Editing a nanobody against a bacterial DUF4440 protein

The target was a bacterial protein containing DUF4440, a domain of unknown function, and the sequence used may cover only one domain of it. The site took in a helical stretch, several strands and the neighboring loops, with a mixture of hydrophobic and charged side chains.

Target sequence: MTRASCEPARTTDPDLVAIRDELASREPVFHRPEWGTTRADFDRMLAGCFWETGASGRRYSRAFVLDELERRYASPPLDDDWESCDFHCQRLADDLYLLTYSLRQGARETRRSTIWQRAGSEWKIVFHQGTIVQDA

The binder was a 120-residue nanobody, numbered here straight along the chain rather than by an antibody scheme.

Starting sequence: EVQLVESGGGLVQAGGSLRLSCAASGFSVSYANSYWYRQAPGKEREWVAAISFSGGTKYADSVKGRFTISRDNSKNTVYLQMNSLKPEDTAVYYCNVFYPADSMVPISYWGQGTQVTVSS

The predicted pose of the binder on its target:
């Protein structure tokens, strides 16, 4: 029995398509220098309560993520070879959205989940989690 | 445990060559962006060369045409071939790797460095 028979049918609510597309234009987060490249820029993108679980299962604090981003953008840029697809957006509460998508980086594929909060005219990330897709 | 171990440094005459190796364990270099940096006595650490996980390369102007970065995925090792060495290339050379697939941010790892000394 293959995994294909258990796949969900995921369709973004028509009322959320515009939000899905806006949030998708920001993902994969921090790989898009057009949204900012400084620690101050990244600090504005993260909610005060932010943390993440990496695809390895390791957990990363807000402070660690900001430190790594600052170091990343002090290094000479390399063209990232990534591709994202299969975006789905769900409203969890007023001004709070779950965005899910698939991300391929070279031969490795992960599923990403980002909880986005709308704060006035800005978007802030509350939580992110990656999961490695294993071939079946 | 993630580790990066540099080797291949040493004393060489100006005009000579050395090949540095950075052996990685605990992750695959085939999914990482890899960098060589160097730090001369009394100076700040400076970038030298980079190779992306897709194979694209970049070089600092001071080494372009003389140094070549490469990667052997089967040995999980990144290399820096240094030719036409000059006394100003004297430095401790560091391997640095950004592993992009785990966090939403690529995680950075550093080796302990290997000394290169170019005598005039």
């Amino acid at each position: 029995m293959t995994r294909a028979s258990c796949e969900p049918a995921r369709t973004t609510d028509p009322d959320l398509v515009a939000i899905r597309d806006e949030l998708a234009s920001r993902e994969p987060v921090f790989h898009r220098p057009e949204w900012g490249t400084t620690r101050a820029d990244f600090d504005r993108m993260l909610a005060g309560c932010f943390w993440e679980t990496g695809a390895s299962g390791r957990r990363y604090s807000r402070a660690f993520v900001l430190d790594e981003l600052e170091r990343r953008y002090a290094s000479p840029p390399l063209d990232d070879d990534w591709e994202s697809c299969d975006f789905h957006c769900q409203r969890l509460a007023d001004d709070l959205y779950l965005l899910t998508y698939s991300l391929r980086q070279g031969a490795r594929e992960t599923r990403r989940s980002t909880i986005w909060q709308r704060a006035g005219s800005e978007w802030k990330i509350v939580f992110h989690q990656g999961t490695i897709v294993q071939d079946a | 445990e993630v580790q990066l171990v540099e080797s291949g440094g040493g004393l060489v005459q100006a005009g000579g060559s050395l090949r540095l190796s950075c052996a990685a364990s605990g992750f695959s270099v085939s999914y990482a962006n890899s960098y060589w940096y160097r730090q001369a006595p009394g100076k700040e650490r400076e970038w030298v060369a980079a190779i992306s996980f897709s194979g694209g390369t970049k070089y600092a102007d001071s080494v372009k045409g003389r140094f070549t970065i490469s990667r052997d995925n089967s040995k999980n090792t990144v290399y820096l071939q240094m030719n036409s060495l000059k006394p100003e290339d004297t430095a401790v050379y560091y391997c640095n790797v950004f592993y992009p697939a785990d966090s939403m941010v690529p995680i950075s790892y550093w080796g302990q460095g290997t000394q290169v000394t170019v005598s005039s």

Every structure and outcome here was computed, and none was tested at the bench. Each mutant was built on the best design so far, called the baseline, and compared with it.

1. The first mutant combined N33D in CDR1 with F98V in CDR3. Binder Asn33 had rested against target Leu78, while binder Phe98 lay across target Arg71, Arg72 and Ser75. The pair was predicted to impair binding, and no reliable pose emerged. A charge beside a leucine could be costly, as could losing a ring that stacked against arginines, but the two effects could not be separated. Both edits were dropped.

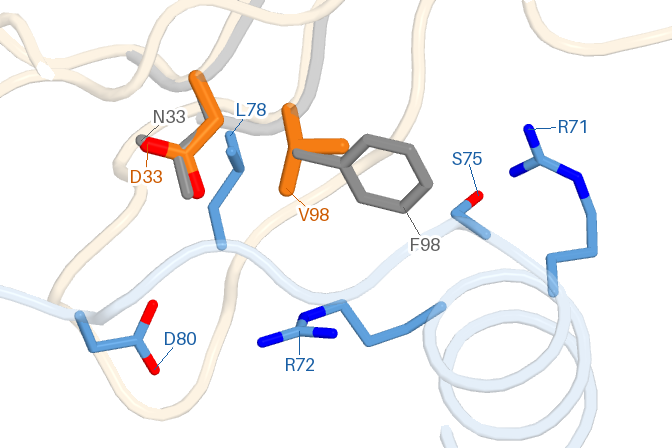
N33D and F98V, overlaid on the baseline pose near target Arg71, Arg72, Ser75 and Leu78, with old side chains gray, new ones orange and target residues blue. Throughout, dashed lines are the polar contacts of just the one model drawn; a bond that most other predictions lack is treated as absent in the text.

2. Y35S shortened a CDR1 tyrosine that packed against target Ser75 and Leu78 and hydrogen-bonded to the backbone of target Pro76. The modelled interaction got weaker, with the nanobody's placement left uncertain. Serine keeps a hydroxyl but holds it close to the main chain, so it probably could neither reach that backbone nor cover the leucine. Tyr35 stayed.

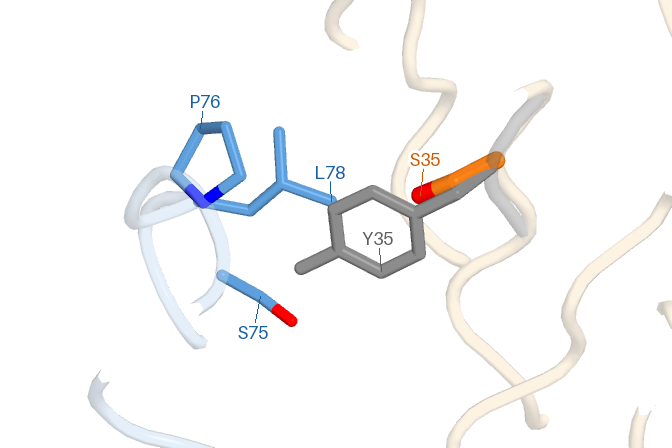
Y35S, overlaid on the baseline pose beside target Ser75, Pro76 and Leu78.

3. S103Y enlarged a CDR3 serine that hydrogen-bonded to target Glu52 and sat against target Tyr60. This edit was computed to be unfavorable and was discarded. There was no dependable complex to inspect, though a plausible reading is that the ring needed more room than this spot on the target's strands offered.

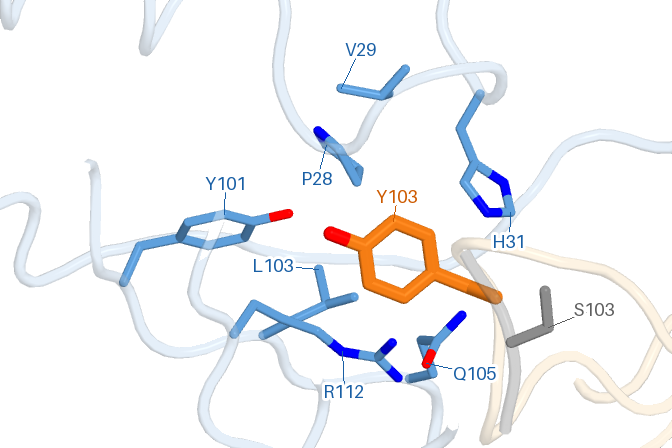
S103Y, overlaid on the baseline pose among target Val29, His31, Tyr101, Gln105 and Arg112.

4. I51T and I107T each exchanged an isoleucine for threonine. Binder Ile51, in CDR2, only grazed target Leu78, whereas binder Ile107, in CDR3, packed against target Tyr60, Phe64 and Glu68. The mutant underperformed in silico and had no convincing pose. Its fuller contacts made position 107 the likelier cause, although a double edit could not establish that. Neither change was kept.

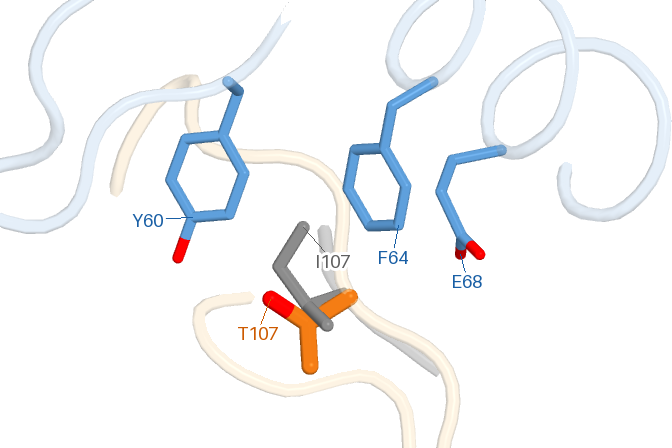
I107T, overlaid on the baseline pose next to target Tyr60, Phe64 and Glu68.

5. Y99R replaced a CDR3 tyrosine that hydrogen-bonded to target Arg108. Predicted binding was essentially unchanged. The arginine found no lasting partner, and binder Pro100 and Val105 lost their contacts with target Gln105 and Phe30, respectively. The tyrosine's hydrogen bond therefore seemed to contribute little, but with nothing gained the baseline stood.

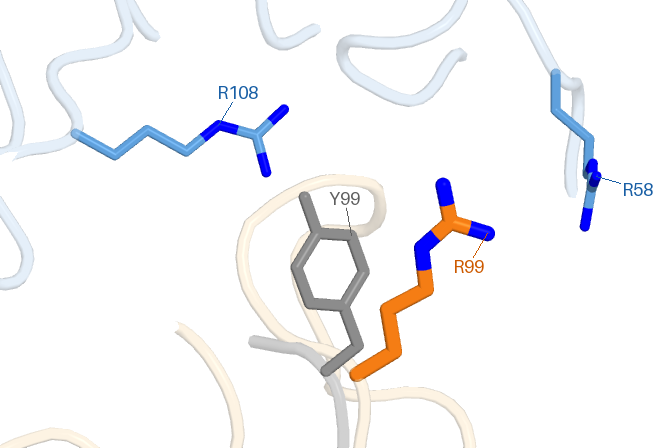
Y99R with target Arg58 and Arg108.

6. The next mutant carried Y31N in CDR1 and Y109F in CDR3. Binder Tyr31 had leaned on target Ala107 and Arg108, and binder Tyr109 just brushed target Arg58. The pair was computed to be neutral and was not adopted. Neither new residue held a stable contact. Binder Phe53 left target Gln105 and Gly106, and binder Tyr99 lost its bond to target Arg108, while the side chain of binder Ser108 gained one to target Glu68. These contacts at the rim were apparently negotiable.

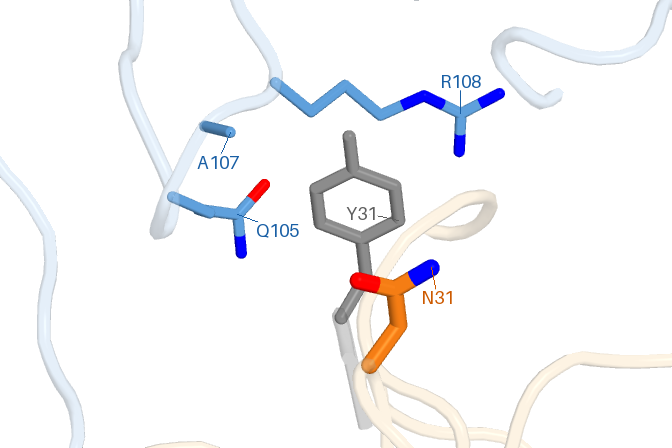
Y31N with target Gln105, Ala107 and Arg108.

7. I107T was then made alone, changing the isoleucine that met target Tyr60, Phe64 and Glu68. It was expected to hurt, and the prediction settled on no clear pose. This edit was thus sufficient for a loss without I51T. Threonine is branched like isoleucine but smaller and more polar, which probably made it a poor partner for the aromatic rings. Ile107 was retained.

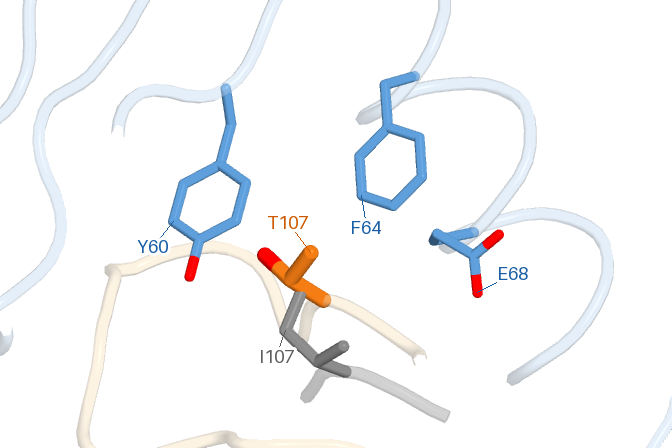
I107T beside target Tyr60, Phe64 and Glu68.

8. I107W put the largest side chain against that same patch of target Tyr60, Phe64 and Glu68. The modelled interaction weakened, no trustworthy pose was found, and the edit was set aside. Taken with threonine, this suggested that hydrophobicity was not enough and that the patch also selected for size and shape.

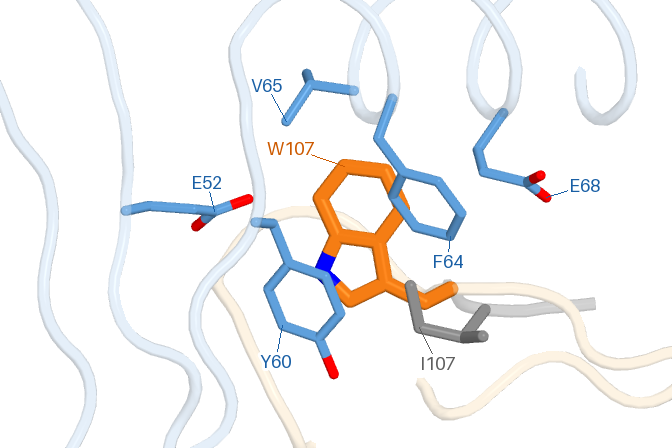
I107W among target Glu52, Tyr60, Phe64, Val65 and Glu68.

9. F98G removed the CDR3 ring that lay on target Arg71, Arg72 and Ser75. The mutant was predicted to impair binding and could not be placed with confidence. Glycine offers no surface to the arginines and may also loosen the base of the loop. The result fitted the earlier mutant containing F98V, and Phe98 remained.

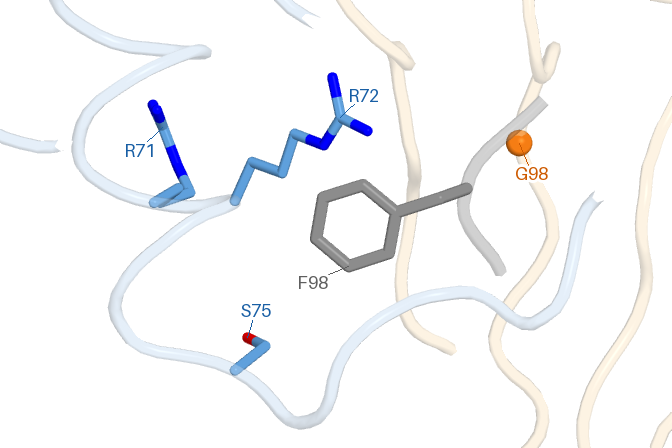
F98G facing target Arg71, Arg72 and Ser75.

10. D102T altered a well-connected CDR3 residue. The aspartate packed on target Gly54, Ser56 and Tyr60 and hydrogen-bonded to the latter pair and to the Ala55 backbone, while its own backbone bonded to target Ala55 and Arg112. In silico the mutant performed about as well as the baseline, which was kept. Threonine preserved the bonds to Ala55 and Arg112 and packed on target Ala55 and Ile132, but gave up Ser56 and Tyr60. Nearby, binder Pro100 and Ala101 lost contacts, and binder Val105 reached target Val65. Despite its many hydrogen bonds, the carboxylate appeared dispensable, perhaps because they only repaid the cost of removing it from water.

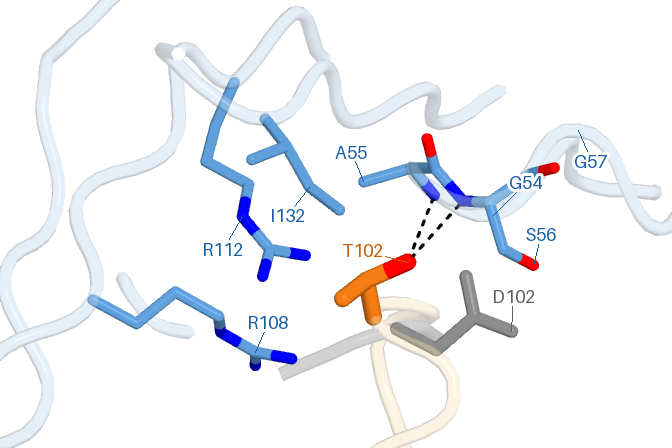
D102T with target Gly54, Ala55, Ser56, Arg112 and Ile132.

11. A101N and M104G came together in CDR3. Binder Ala101 had touched target Arg108 and made a backbone bond to target Arg112. Binder Met104 occupied a pocket formed by target Val29, Phe30, Phe50, Glu52 and His128, with its backbone bonded to Glu52. The computed outcome was a tie, so neither edit went forward. Asn101 kept the Arg112 bond, and the Gly104 backbone bonded to target His31 and Glu52, while the pocket packing and some neighboring contacts disappeared. The contacts did not readily explain why this cost so little. Methionine may have been a mediocre fit, or the edits may have offset each other.

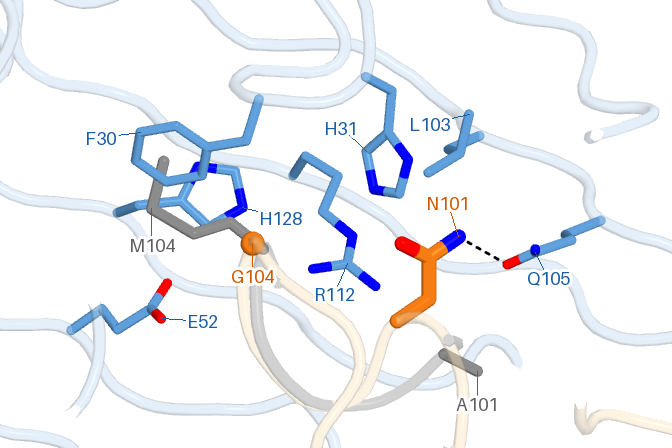
A101N and M104G near target Phe30, His31, Glu52, Arg112 and His128.

12. I107Y offered a ring with a hydroxyl where isoleucine had contacted target Tyr60, Phe64 and Glu68. It was computed to be unfavorable, with no well-defined pose, and was rejected. As with tryptophan, a long, flat side chain probably could not sit where the compact aliphatic one had.

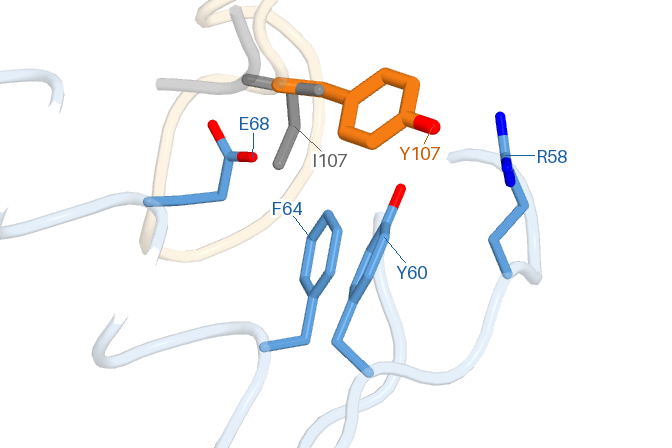
I107Y with target Arg58, Tyr60, Phe64 and Glu68.

13. M104Y changed the methionine lying among target Val29, Phe30, Phe50, Glu52 and His128. The modelled interaction got much stronger, and this mutant became the baseline. Tyrosine kept the backbone bond to Glu52 and the packing on the other pocket residues, extended to target Ile125, and hydrogen-bonded to target Glu27. A rigid ring with a polar tip seemed well matched to a largely hydrophobic pocket with an acid at its edge. Elsewhere, binder Asn33 and Ser54 gained bonds to target Asp79, binder Val105 traded target Glu68 for Val65, and binder Phe53 left target Gln105 and Gly106.

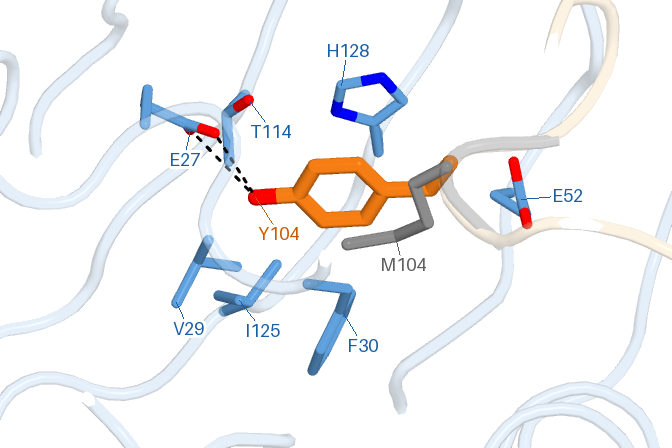
M104Y among target Glu27, Val29, Phe30, Glu52, Ile125 and His128.

14. S108H replaced a CDR3 serine that, in this baseline, hydrogen-bonded to target Glu68 through both backbone and side chain. The edit was expected to hurt badly and was abandoned. No credible pose remained, but the bulkier imidazole may have been unable to reproduce the serine's close grip on the glutamate.

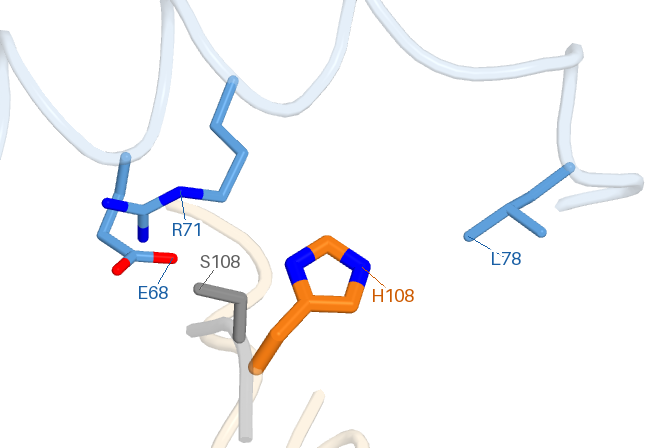
S108H near target Glu68, Arg71 and Leu78.

15. I107Y returned, now alongside Tyr104, again replacing the isoleucine that faced target Tyr60 and Phe64. It underperformed by a wide margin in silico and again lacked a reliable pose. The better-filled pocket nearby evidently did not compensate for a probable misfit here, and Ile107 stayed.

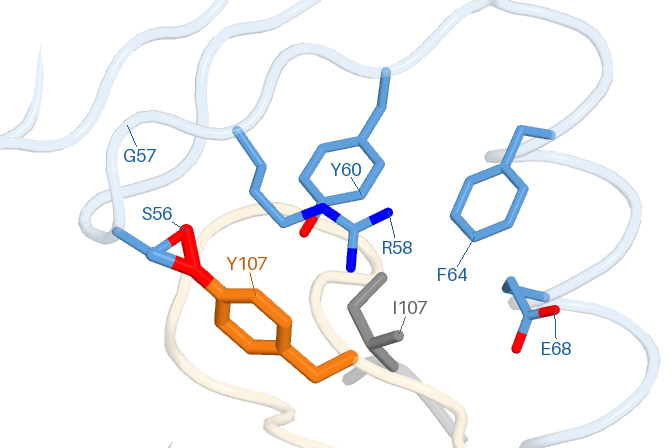
I107Y with target Ser56, Arg58, Tyr60, Phe64 and Glu68.

16. Y104S shortened the tyrosine that bonded to target Glu27 and packed against target Val29, Phe30, Phe50, Ile125 and His128. This was predicted to impair binding severely, so Tyr104 was kept. Serine still touched Phe30 and His128 and bonded to target Glu52 through side chain and backbone, but it lost the rest of the pocket. The binder's bonds to target Asp79 vanished too, and binder Phe53 moved back to target Gln105 and Gly106. Since the glycine mutant had matched methionine, this drop probably reflected the particular advantage of tyrosine more than a need for any bulky residue.

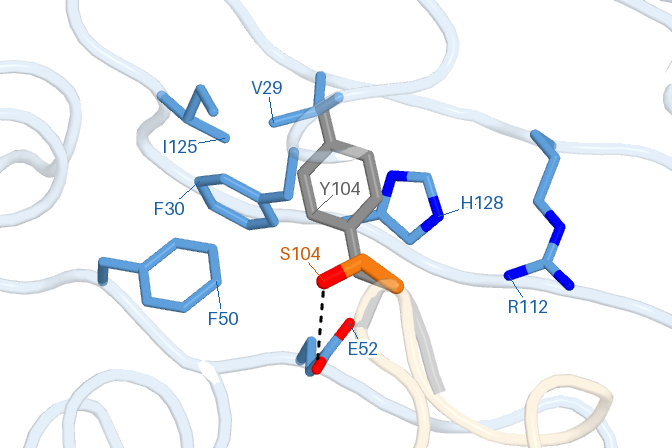
Y104S with target Val29, Phe30, Phe50, Glu52, Ile125 and His128.

17. K58M in CDR2 was paired with D102G in CDR3. Binder Lys58 had packed on target Leu78 and bonded to the backbone of target Pro77. Binder Asp102 had its network around target Ala55, Ser56, Tyr60 and Arg112, now including a salt bridge to target Arg58. The mutant outperformed the baseline in silico, and both edits were carried forward. Met58 retained only the leucine contact, and Gly102 made a backbone-to-backbone bond with target Gly130. The backbones of binder Pro100 and Ala101 gained bonds to target Arg108 and Ala55, respectively, while binder Asn33 and Tyr37 lost theirs to target Asp79 and Ser75. Glycine may have let the loop settle differently, and methionine may have suited the leucine better, but neither edit could be credited alone.

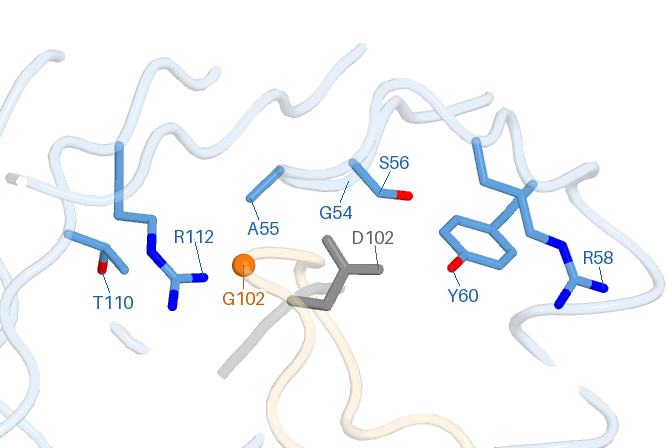
D102G with target Gly54, Ala55, Ser56, Arg58, Tyr60 and Arg112.

18. P100F replaced a CDR3 proline whose only steady contact was a backbone bond to target Arg108. The edit was predicted to improve binding and was adopted. Phenylalanine kept that bond and packed against target His31 and Gln105. Binder Val105 gained a backbone bond to target Glu52, while binder Pro106 left target His31 and binder Phe53 left target Gly106. The ring probably covered surface that proline could not reach, and releasing proline's backbone constraint may also have helped.

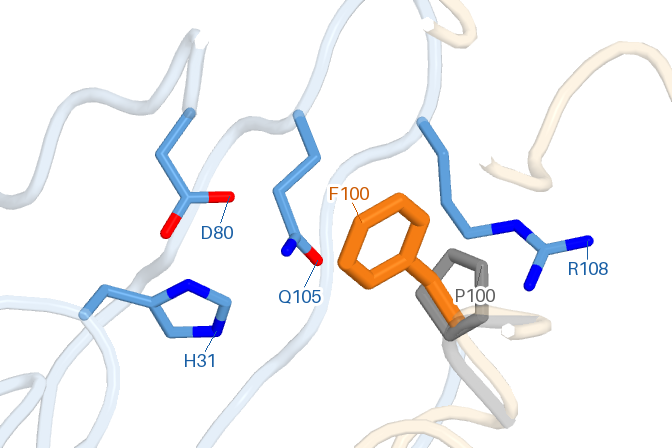
P100F with target His31, Asp80, Gln105 and Arg108.

That last mutant was the best design overall. It carried K58M, P100F, D102G and M104Y, had a confidently predicted interface, and far outperformed the starting nanobody in silico.

Final sequence: EVQLVESGGGLVQAGGSLRLSCAASGFSVSYANSYWYRQAPGKEREWVAAISFSGGTMYADSVKGRFTISRDNSKNTVYLQMNSLKPEDTAVYYCNVFYFAGSYVPISYWGQGTQVTVSS

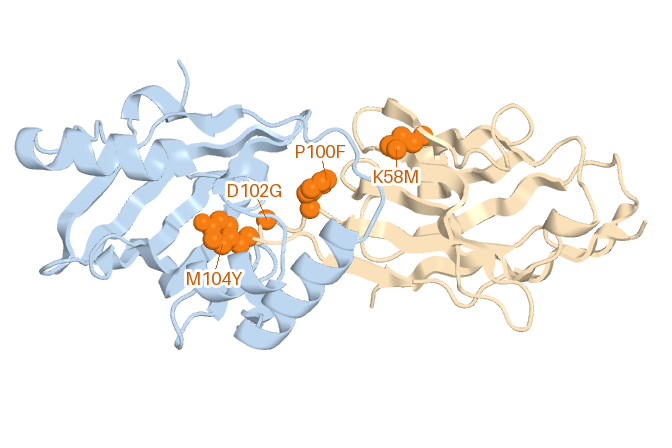
The final complex, with the target pale blue, the binder pale orange and side chains that differ from the start as orange spheres.

For this target, the predictions favored an interface carried mainly by CDR3. The largest gain came from tyrosine at binder position 104, filling the pocket of target Val29, Phe30, Phe50, Ile125 and His128 and reaching Glu27. They also favored phenylalanine at binder 100 against target His31 and Gln105, phenylalanine at 98 against target Arg71 and Arg72, and isoleucine at 107 against target Tyr60 and Phe64. Small serines were preferred at binder 103, by target Tyr60, and at 108, bonded to target Glu68. Outside CDR3, binder Tyr35 was favored on the target loop from Ser75 to Leu78, and Met58 was supported only in combination with Gly102.

The predictions argued against shrinking binder positions 35, 98 or the tyrosine at 104, against bulky rings at 103, 107 or 108, and against threonine at 107. Binder positions 31, 99, 101, 102 and 109 tolerated the changes tried. Overall, well-fitted side-chain packing was favored over simply keeping as many hydrogen bonds as possible.